Side-chain swaps in a nanobody designed against a Streptomyces barstar-domain protein

The target is a Streptomyces protein containing a barstar (barnase inhibitor) domain. Its site combines helical surface with neighbouring loops and a strand, and mixes acidic with hydrophobic side chains. All structures and binding outcomes here come from computation, not measurement.

Target sequence: MTGTTYVVRLDGREMGDTDAVFLQFYDRLKLPDYFGWNWNALFDCLRDLHWLPAEHYVLVIEAADEILPGDPAGQRLLFGTLVRAGRRWSRTRRSDGIDLSRLVIVMTCAAASVPDLRQHLRACWDAEGDG

Starting nanobody: QVQLQESGGGLVQAGGSLRLSCATSTHIRDFFRVAWFRQAPGKEREFVAVLRTRMNSPDYANSVKNRFTISRDNAKNTVYLQMNSLKPEDTAVYYCAARSLSGGPYSEGSYDNWGQGTQVTVSS

Folding the sequences together gives this model.
């Protein structure tokens, strides 16, 4: 479908553990039955999205500061996966000529959490830049 | 409309064994998790065991580790709880619960389908 935008909202408050993360992505993004329920499988799905035909995708992750509380390793894996997917899509030219990636990931959080979230995403970006 | 039906409860002497069955109205692969909980008189319901059906990874409460085993028979749409070396403190109503693959809430420990329970009584 040319020119369509697929918008999906995920809730970081409902990402209390890794199982909840995968289940929410599975349900909200209608991940296919072959989804392998691991971080590499999530990346493979996020870089593809062929089962959701659209010209543009907007993935809104609300309350991103509440994701995986007390689990910094899981946080790094999730944010790293999101950064990898976003970088993969940024290398893809849009057919409508707009100078934006076909996949845009938007994260919201409490204002007081913005500096910590930004630092976390920067660390993930730096770690994924060599791969 | 998903239905869960427990069976296999009963009276058993300490040191004995029982196998509980949870028959489901759909394929086991249609759930994200199938779990057993129990509730003794005057106590809160507590977790016993869970099967993560898409990850093939069981988990157990510390109090039942190495005595209880959760398993599945896909052809029969049934999840089992094999209970060995039973103790009087295992006496409870045992509930089967399942978490479907769709719909919220997504938080850990959410289950959207529950059975009616089966009584297990372990005499000393």
């Amino acid at each position: 479908m040319t020119g369509t935008t697929y918008v999906v909202r995920l809730d970081g408050r409902e990402m209390g553990d890794t199982d909840a993360v995968f289940l929410q992505f599975y349900d909200r993004l209608k991940l296919p039955d072959y989804f392998g329920w691991n971080w590499n499988a999530l990346f493979d799905c996020l870089r593809d999205l062929h089962w959701l035909p659209a010209e543009h995708y907007v993935l809104v992750i609300e309350a991103a500061d509440e994701i995986l509380p007390g689990d910094p390793a899981g946080q790094r894996l999730l944010f790293g996966t999101l950064v990898r997917a976003g970088r993969r899509w940024s290398r893809t030219r849009r057919s409508d000529g707009i100078d934006l990636s076909r996949l845009v990931i938007v994260m919201t959080c409490a204002a007081a959490s913005v500096p910590d979230l930004r630092q976390h995403l920067r660390a993930c970006w730096d770690a994924e830049g060599d791969g | 409309q998903v239905q869960l039906q427990e069976s296999g409860g009963g009276l058993v002497q300490a040191g004995g064994s029982l196998r509980l069955s949870c028959a489901t109205s759909t394929h086991i692969r249609d759930f994200f998790r199938v779990a057993w909980f129990r509730q003794a008189p005057g106590k809160e319901r507590e977790f016993v065991a869970v099967l993560r059906t898409r990850m093939n990874s069981p988990d157990y409460a510390n109090s039942v580790k190495n005595r209880f085993t959760i398993s599945r028979d896909n052809a029969k749409n049934t999840v089992y709880l094999q209970m060995n070396s039973l103790k009087p403190e295992d006496t409870a109503v045992y509930y089967c619960a399942a978490r479907s693959l769709s719909g919220g809430p997504y938080s850990e420990g959410s289950y959207d389908n529950w059975g009616q329970g089966t009584q297990v009584t372990v005499s000393s």

Numbering is sequential along each chain, not by an antibody scheme. Swaps are always in the binder, and each mutant is built on and compared with the incumbent, the best design so far.

The p.Arg33Glu/p.Pro105Arg mutant's predicted grip is far looser than the starting design's. Originally, CDR1 Arg33 only grazes target Asp19, and CDR3 Pro105 grazes target Glu14. The mutant finds no reliable pose. Glutamate may be repelled by the nearby aspartate, but losing the proline could also unsettle CDR3.

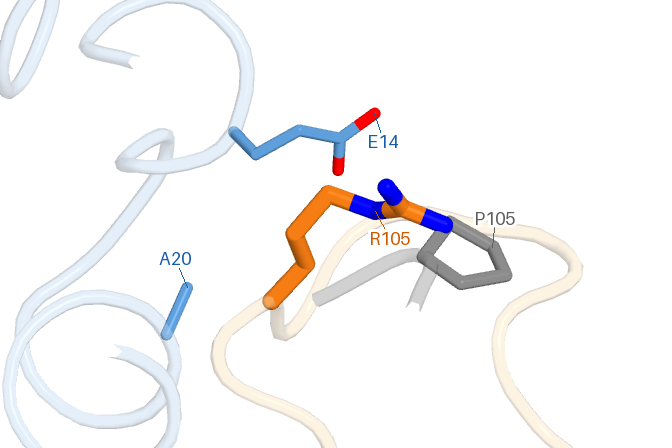
The p.Pro105Arg swap overlaid on the earlier pose near target Glu14 and Ala20, with the old side chain gray, the new one orange and target residues blue. Here and below, any dashes link polar atoms that lie close in one sampled model; the description keeps to bonds found in a majority of the models.

With p.Arg52Lys, the binder is predicted to hold the target more firmly. In CDR2, Arg52 forms a salt bridge with target Asp19, whereas Lys52 packs against both Asp17 and Asp19 and bridges to Asp17. Binder Arg33 also gains a bridge to Asp17, and binder Met55 moves from target Trp37 onto Thr18 and Phe22, although CDR3 loses backbone hydrogen bonds. The slimmer cation may fit the acidic pair better. This mutant becomes the incumbent.

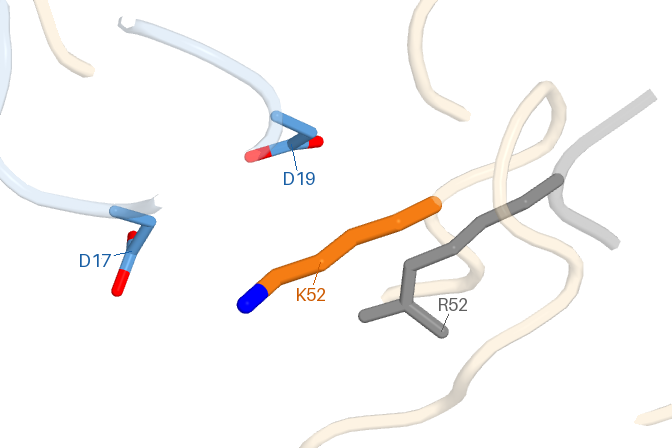
The p.Arg52Lys swap beside target Asp17 and Asp19.

Modelled engagement of the target intensifies with p.Thr53Val/p.Pro58Thr. Neither CDR2 position makes a lasting target contact before or after, so direct contacts do not explain the gain. An effect on loop shape is possible. Both swaps are carried forward.

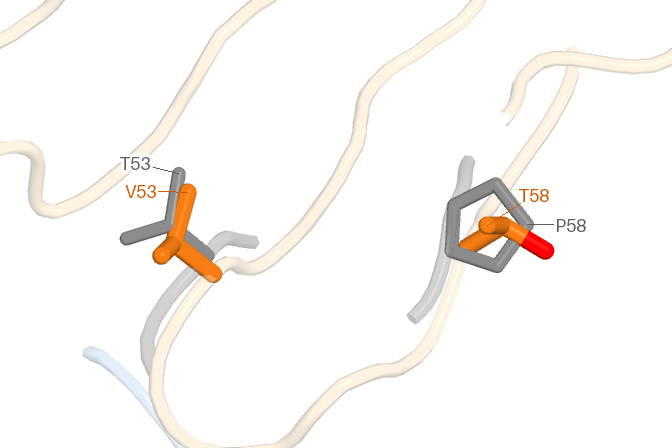
The p.Thr53Val/p.Pro58Thr swaps, with no target residue near enough to draw.

Benchmarked against the incumbent, p.Tyr106His ranks far lower for predicted binding. Tyr106 in CDR3 only brushes target Glu14, Ala20 and Leu23, yet with histidine no dependable pose emerges. Such light contacts hardly explain the loss; the larger, less polar ring may support the loop.

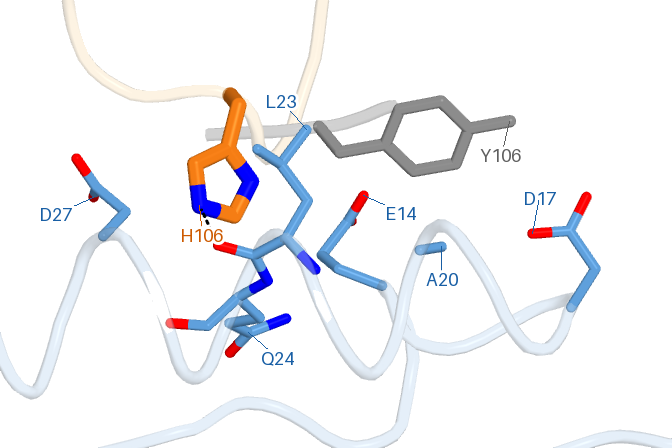
The p.Tyr106His swap near target Glu14, Ala20, Leu23 and Asp27.

The p.Met55Leu/p.Leu101Phe pair yields a binder expected to grip far less firmly. Leu55 keeps methionine's packing on target Thr18, Asp19 and Phe22 and adds Trp37. In CDR3, Phe101 keeps leucine's contacts with target Tyr26 and Trp37 and adds Leu23, while binder Phe32 loses target Ala20. Touching more residues need not mean fitting better: branching at 55 or bulk at 101 may crowd this surface.

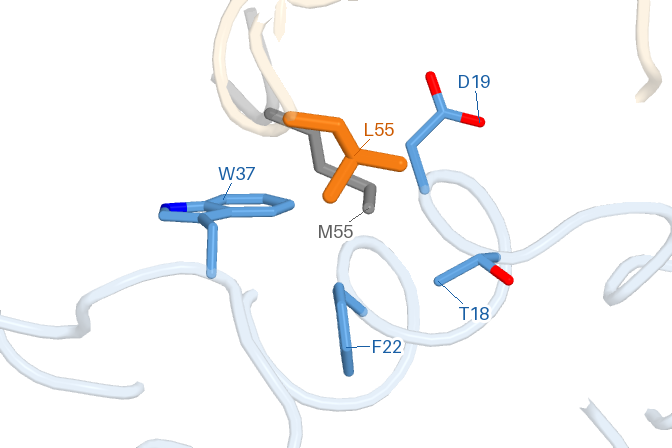
The p.Met55Leu swap among target Thr18, Asp19, Phe22 and Trp37.

The binder carrying p.Lys52Gln/p.Gly103Tyr falls far short of the incumbent in predicted binding. Incumbent Lys52 rests on target Asp19, and CDR3 Gly103 has no persistent contact. The mutant cannot be placed with confidence. Lost positive charge or lost glycine flexibility could each be responsible.

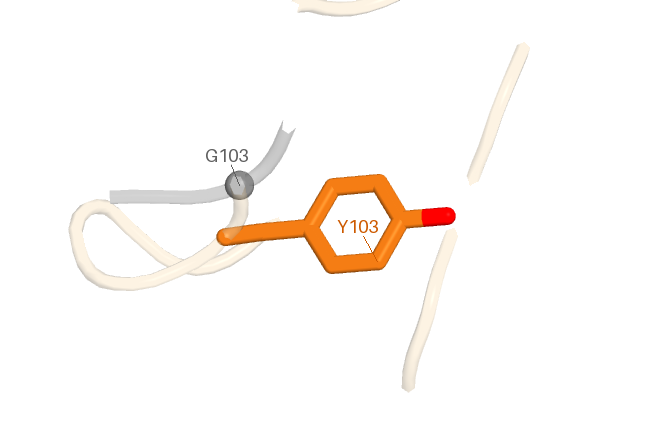
The p.Gly103Tyr swap overlaid on the earlier pose, with no target residue near enough to draw.

The p.Phe32Trp/p.Met55Leu mutant's computed grip is much looser than the incumbent's. Phe32 in CDR1 lies against target Asp19, Ala20, Leu23 and Trp37, while Met55 covers Thr18, Asp19 and Phe22. After the swaps, the pose is uncertain. Tryptophan may be too large, although leucine at 55, shared with an earlier weak mutant, is also suspect.

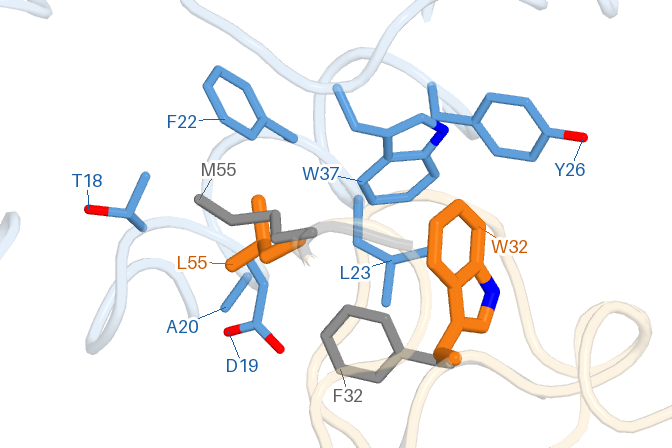
The p.Phe32Trp/p.Met55Leu swaps overlaid on the earlier pose around target Asp19, Phe22, Leu23 and Trp37.

With p.Glu108Lys, the binder is expected to hold the target about as firmly. Glu108 in CDR3 skims target Glu14, whereas Lys108 packs on Asp17. Binder Arg29 and Arg54 gain salt bridges to target Asp33, and Lys52 to Asp19, but binder Arg33 loses its bridges to Asp17 and Asp19. These changes plausibly cancel, and the incumbent stays.

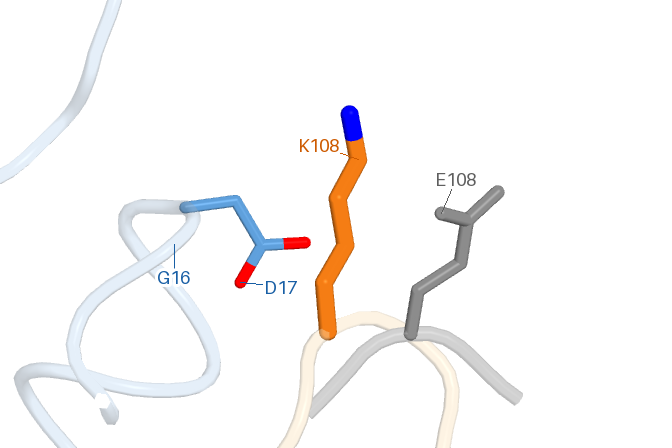
The p.Glu108Lys swap near target Gly16 and Asp17, with the old binder overlaid on the new pose.

Predicted engagement wanes with p.Leu101Met/p.Ser107Tyr. Methionine packs on target Tyr26 and Trp37 as leucine does, and tyrosine at CDR3 position 107, like serine, scarcely reaches target Glu14. The unchanged contacts leave the decline unexplained.

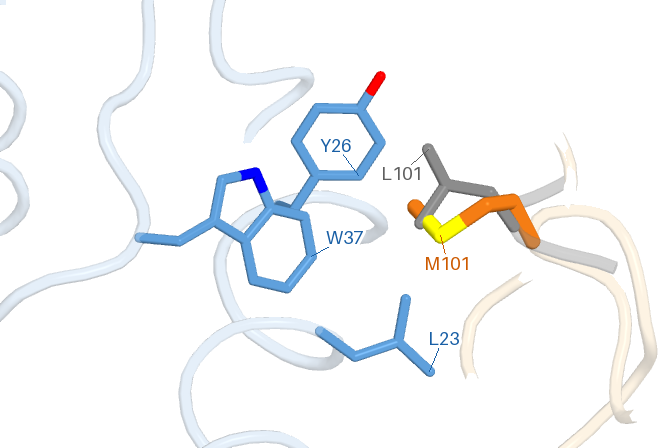
The p.Leu101Met swap beside target Leu23, Tyr26 and Trp37.

Against the incumbent, p.Lys52Ser ranks far lower for modelled binding. Lysine's packing on target Asp19 gives way to no trustworthy pose. This single swap suggests that position 52 needs length, positive charge or both, consistent with the earlier glutamine mutant.

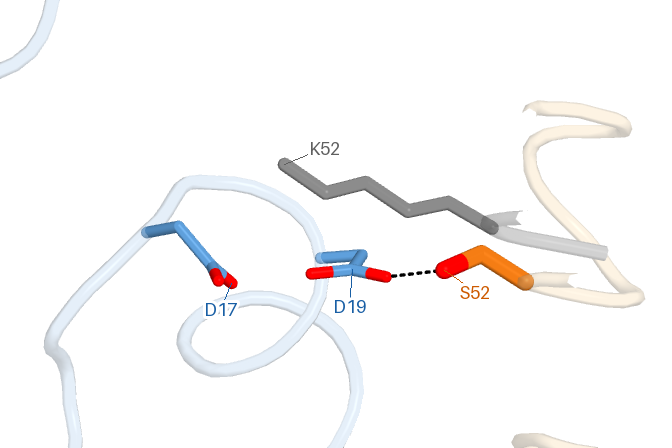
The p.Lys52Ser swap beside target Asp17 and Asp19.

The p.Arg54Trp swap yields a binder predicted to grip less firmly. Both side chains pack on target Trp37 from CDR2. Binder Lys52 gains a bridge to target Asp19, and Met55 and Arg99 add packing, but Arg33 loses both aspartate bridges and Phe32 leaves target Ala20. A rigid, uncharged ring may suit this spot less well than a flexible cation.

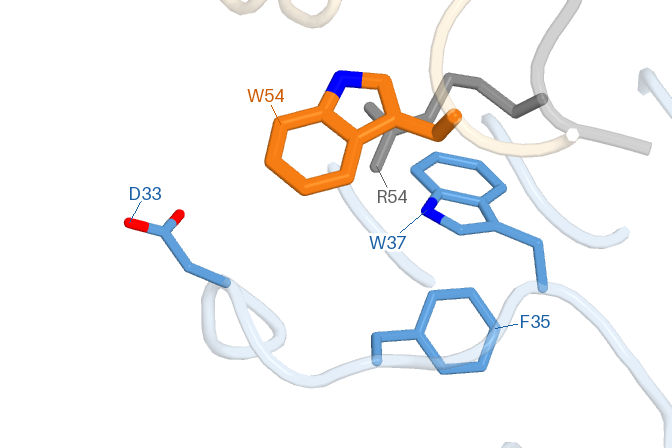
The p.Arg54Trp swap near target Asp33, Phe35 and Trp37.

The binder carrying p.Arg54Lys/p.Glu108Val outperforms the incumbent in computed binding. Lys54 retains arginine's packing on target Trp37. Where Glu108 only skims target Glu14, Val108 makes a backbone hydrogen bond to it and packs on Ala20, which binder Phe32 relinquishes. Binder Tyr106 gains packing and a hydrogen bond with target Asp11. A small hydrophobic residue may let CDR3 settle closer, though neither swap is tested alone. Both enter the incumbent.

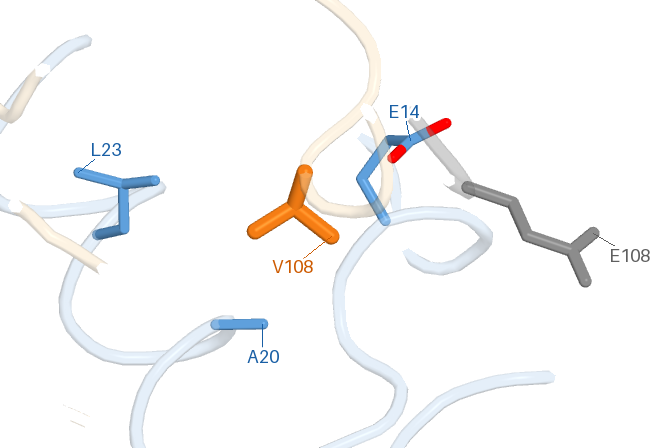
The p.Glu108Val swap near target Glu14, Ala20 and Leu23, with the old binder overlaid on the new pose.

The p.Tyr106Phe/p.Ser107Asp mutant's predicted grip is about as tight as before. Phe106 keeps tyrosine's packing on target Arg28 but loses Glu14 and Asp11, including the hydrogen bond. Asp107 turns serine's glancing contact with Glu14 into a backbone hydrogen bond, and binder Pro105 gains contacts with target Leu23 and Gln24. These gains may offset the missing hydroxyl. The incumbent is retained.

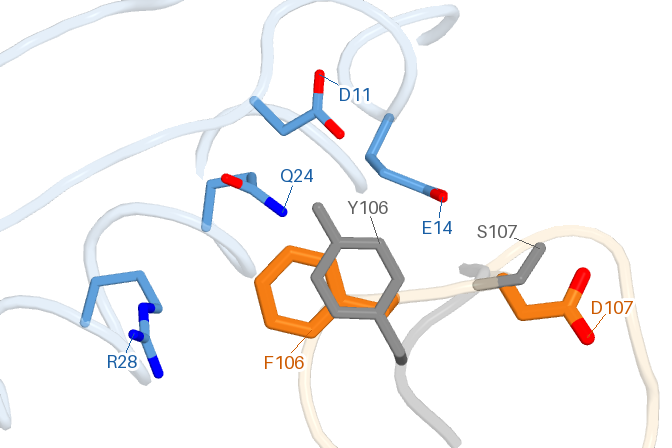
The p.Tyr106Phe/p.Ser107Asp swaps among target Asp11, Glu14, Gln24 and Arg28.

With p.Leu101Pro, the modelled binder holds the target less firmly. Leucine packs on target Tyr26 and Trp37, whereas proline merely brushes Leu23 and Tyr26. Binder Tyr106 also loses target Asp11 and Glu14, suggesting that proline both shortens the hydrophobic reach and distorts CDR3.

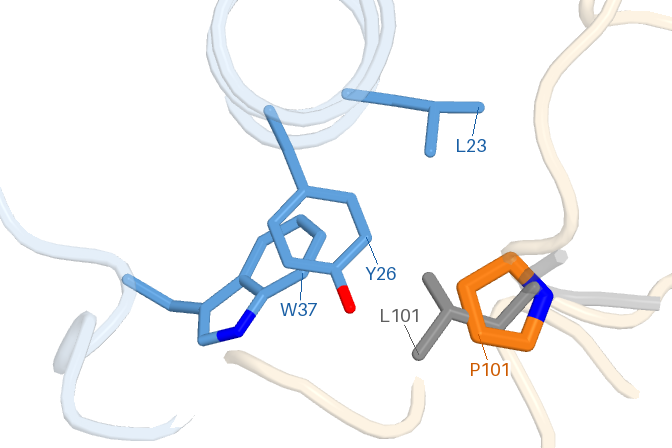
The p.Leu101Pro swap beside target Leu23, Tyr26 and Trp37.

Predicted engagement wanes sharply with p.Leu101Pro/p.Ser107Met. Proline again gives up leucine's aromatic packing, and binder Tyr106 again loses target Asp11. Met107, like serine, hardly meets target Glu14. The drop exceeds that for proline alone, implying an added cost of methionine that its contacts do not explain.

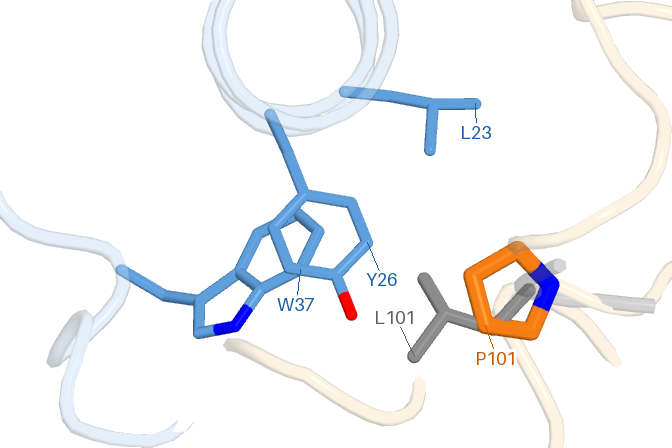
The p.Leu101Pro swap of the double mutant, near target Leu23, Tyr26 and Trp37.

The best design overall carries p.Arg52Lys/p.Thr53Val/p.Arg54Lys/p.Pro58Thr/p.Glu108Val. It is predicted to bind far better than the starting nanobody, with a confidently modelled interface.

Final nanobody: QVQLQESGGGLVQAGGSLRLSCATSTHIRDFFRVAWFRQAPGKEREFVAVLKVKMNSTDYANSVKNRFTISRDNAKNTVYLQMNSLKPEDTAVYYCAARSLSGGPYSVGSYDNWGQGTQVTVSS

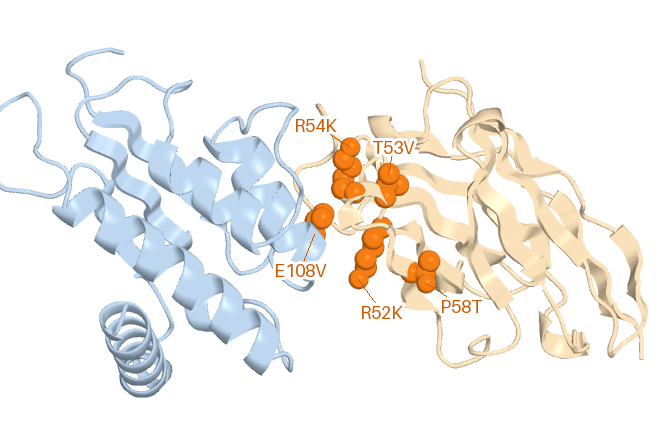
The final complex, with the target pale blue, the binder pale orange and side chains differing from the start as orange spheres.

For this target, the predictions favor cations facing its Asp17 and Asp19, supplied by binder Arg33 and Lys52, with lysine preferred to arginine at 52. They favor covering target Phe22, Leu23, Tyr26 and Trp37 with the hydrophobic binder residues Phe32, Met55 and Leu101, alongside a flexible cation at 54. In CDR3, they favor a six-membered aromatic ring at 106 against target Arg28 and, tentatively, valine at 108 against target Ala20. Swaps to avoid are serine at 52, tryptophan at 54, proline at 101 and histidine at 106. Glutamate at 33, leucine at 55 and bulkier residues at 32, 101 and 107 also look unfavorable, though the evidence for these comes only from paired swaps.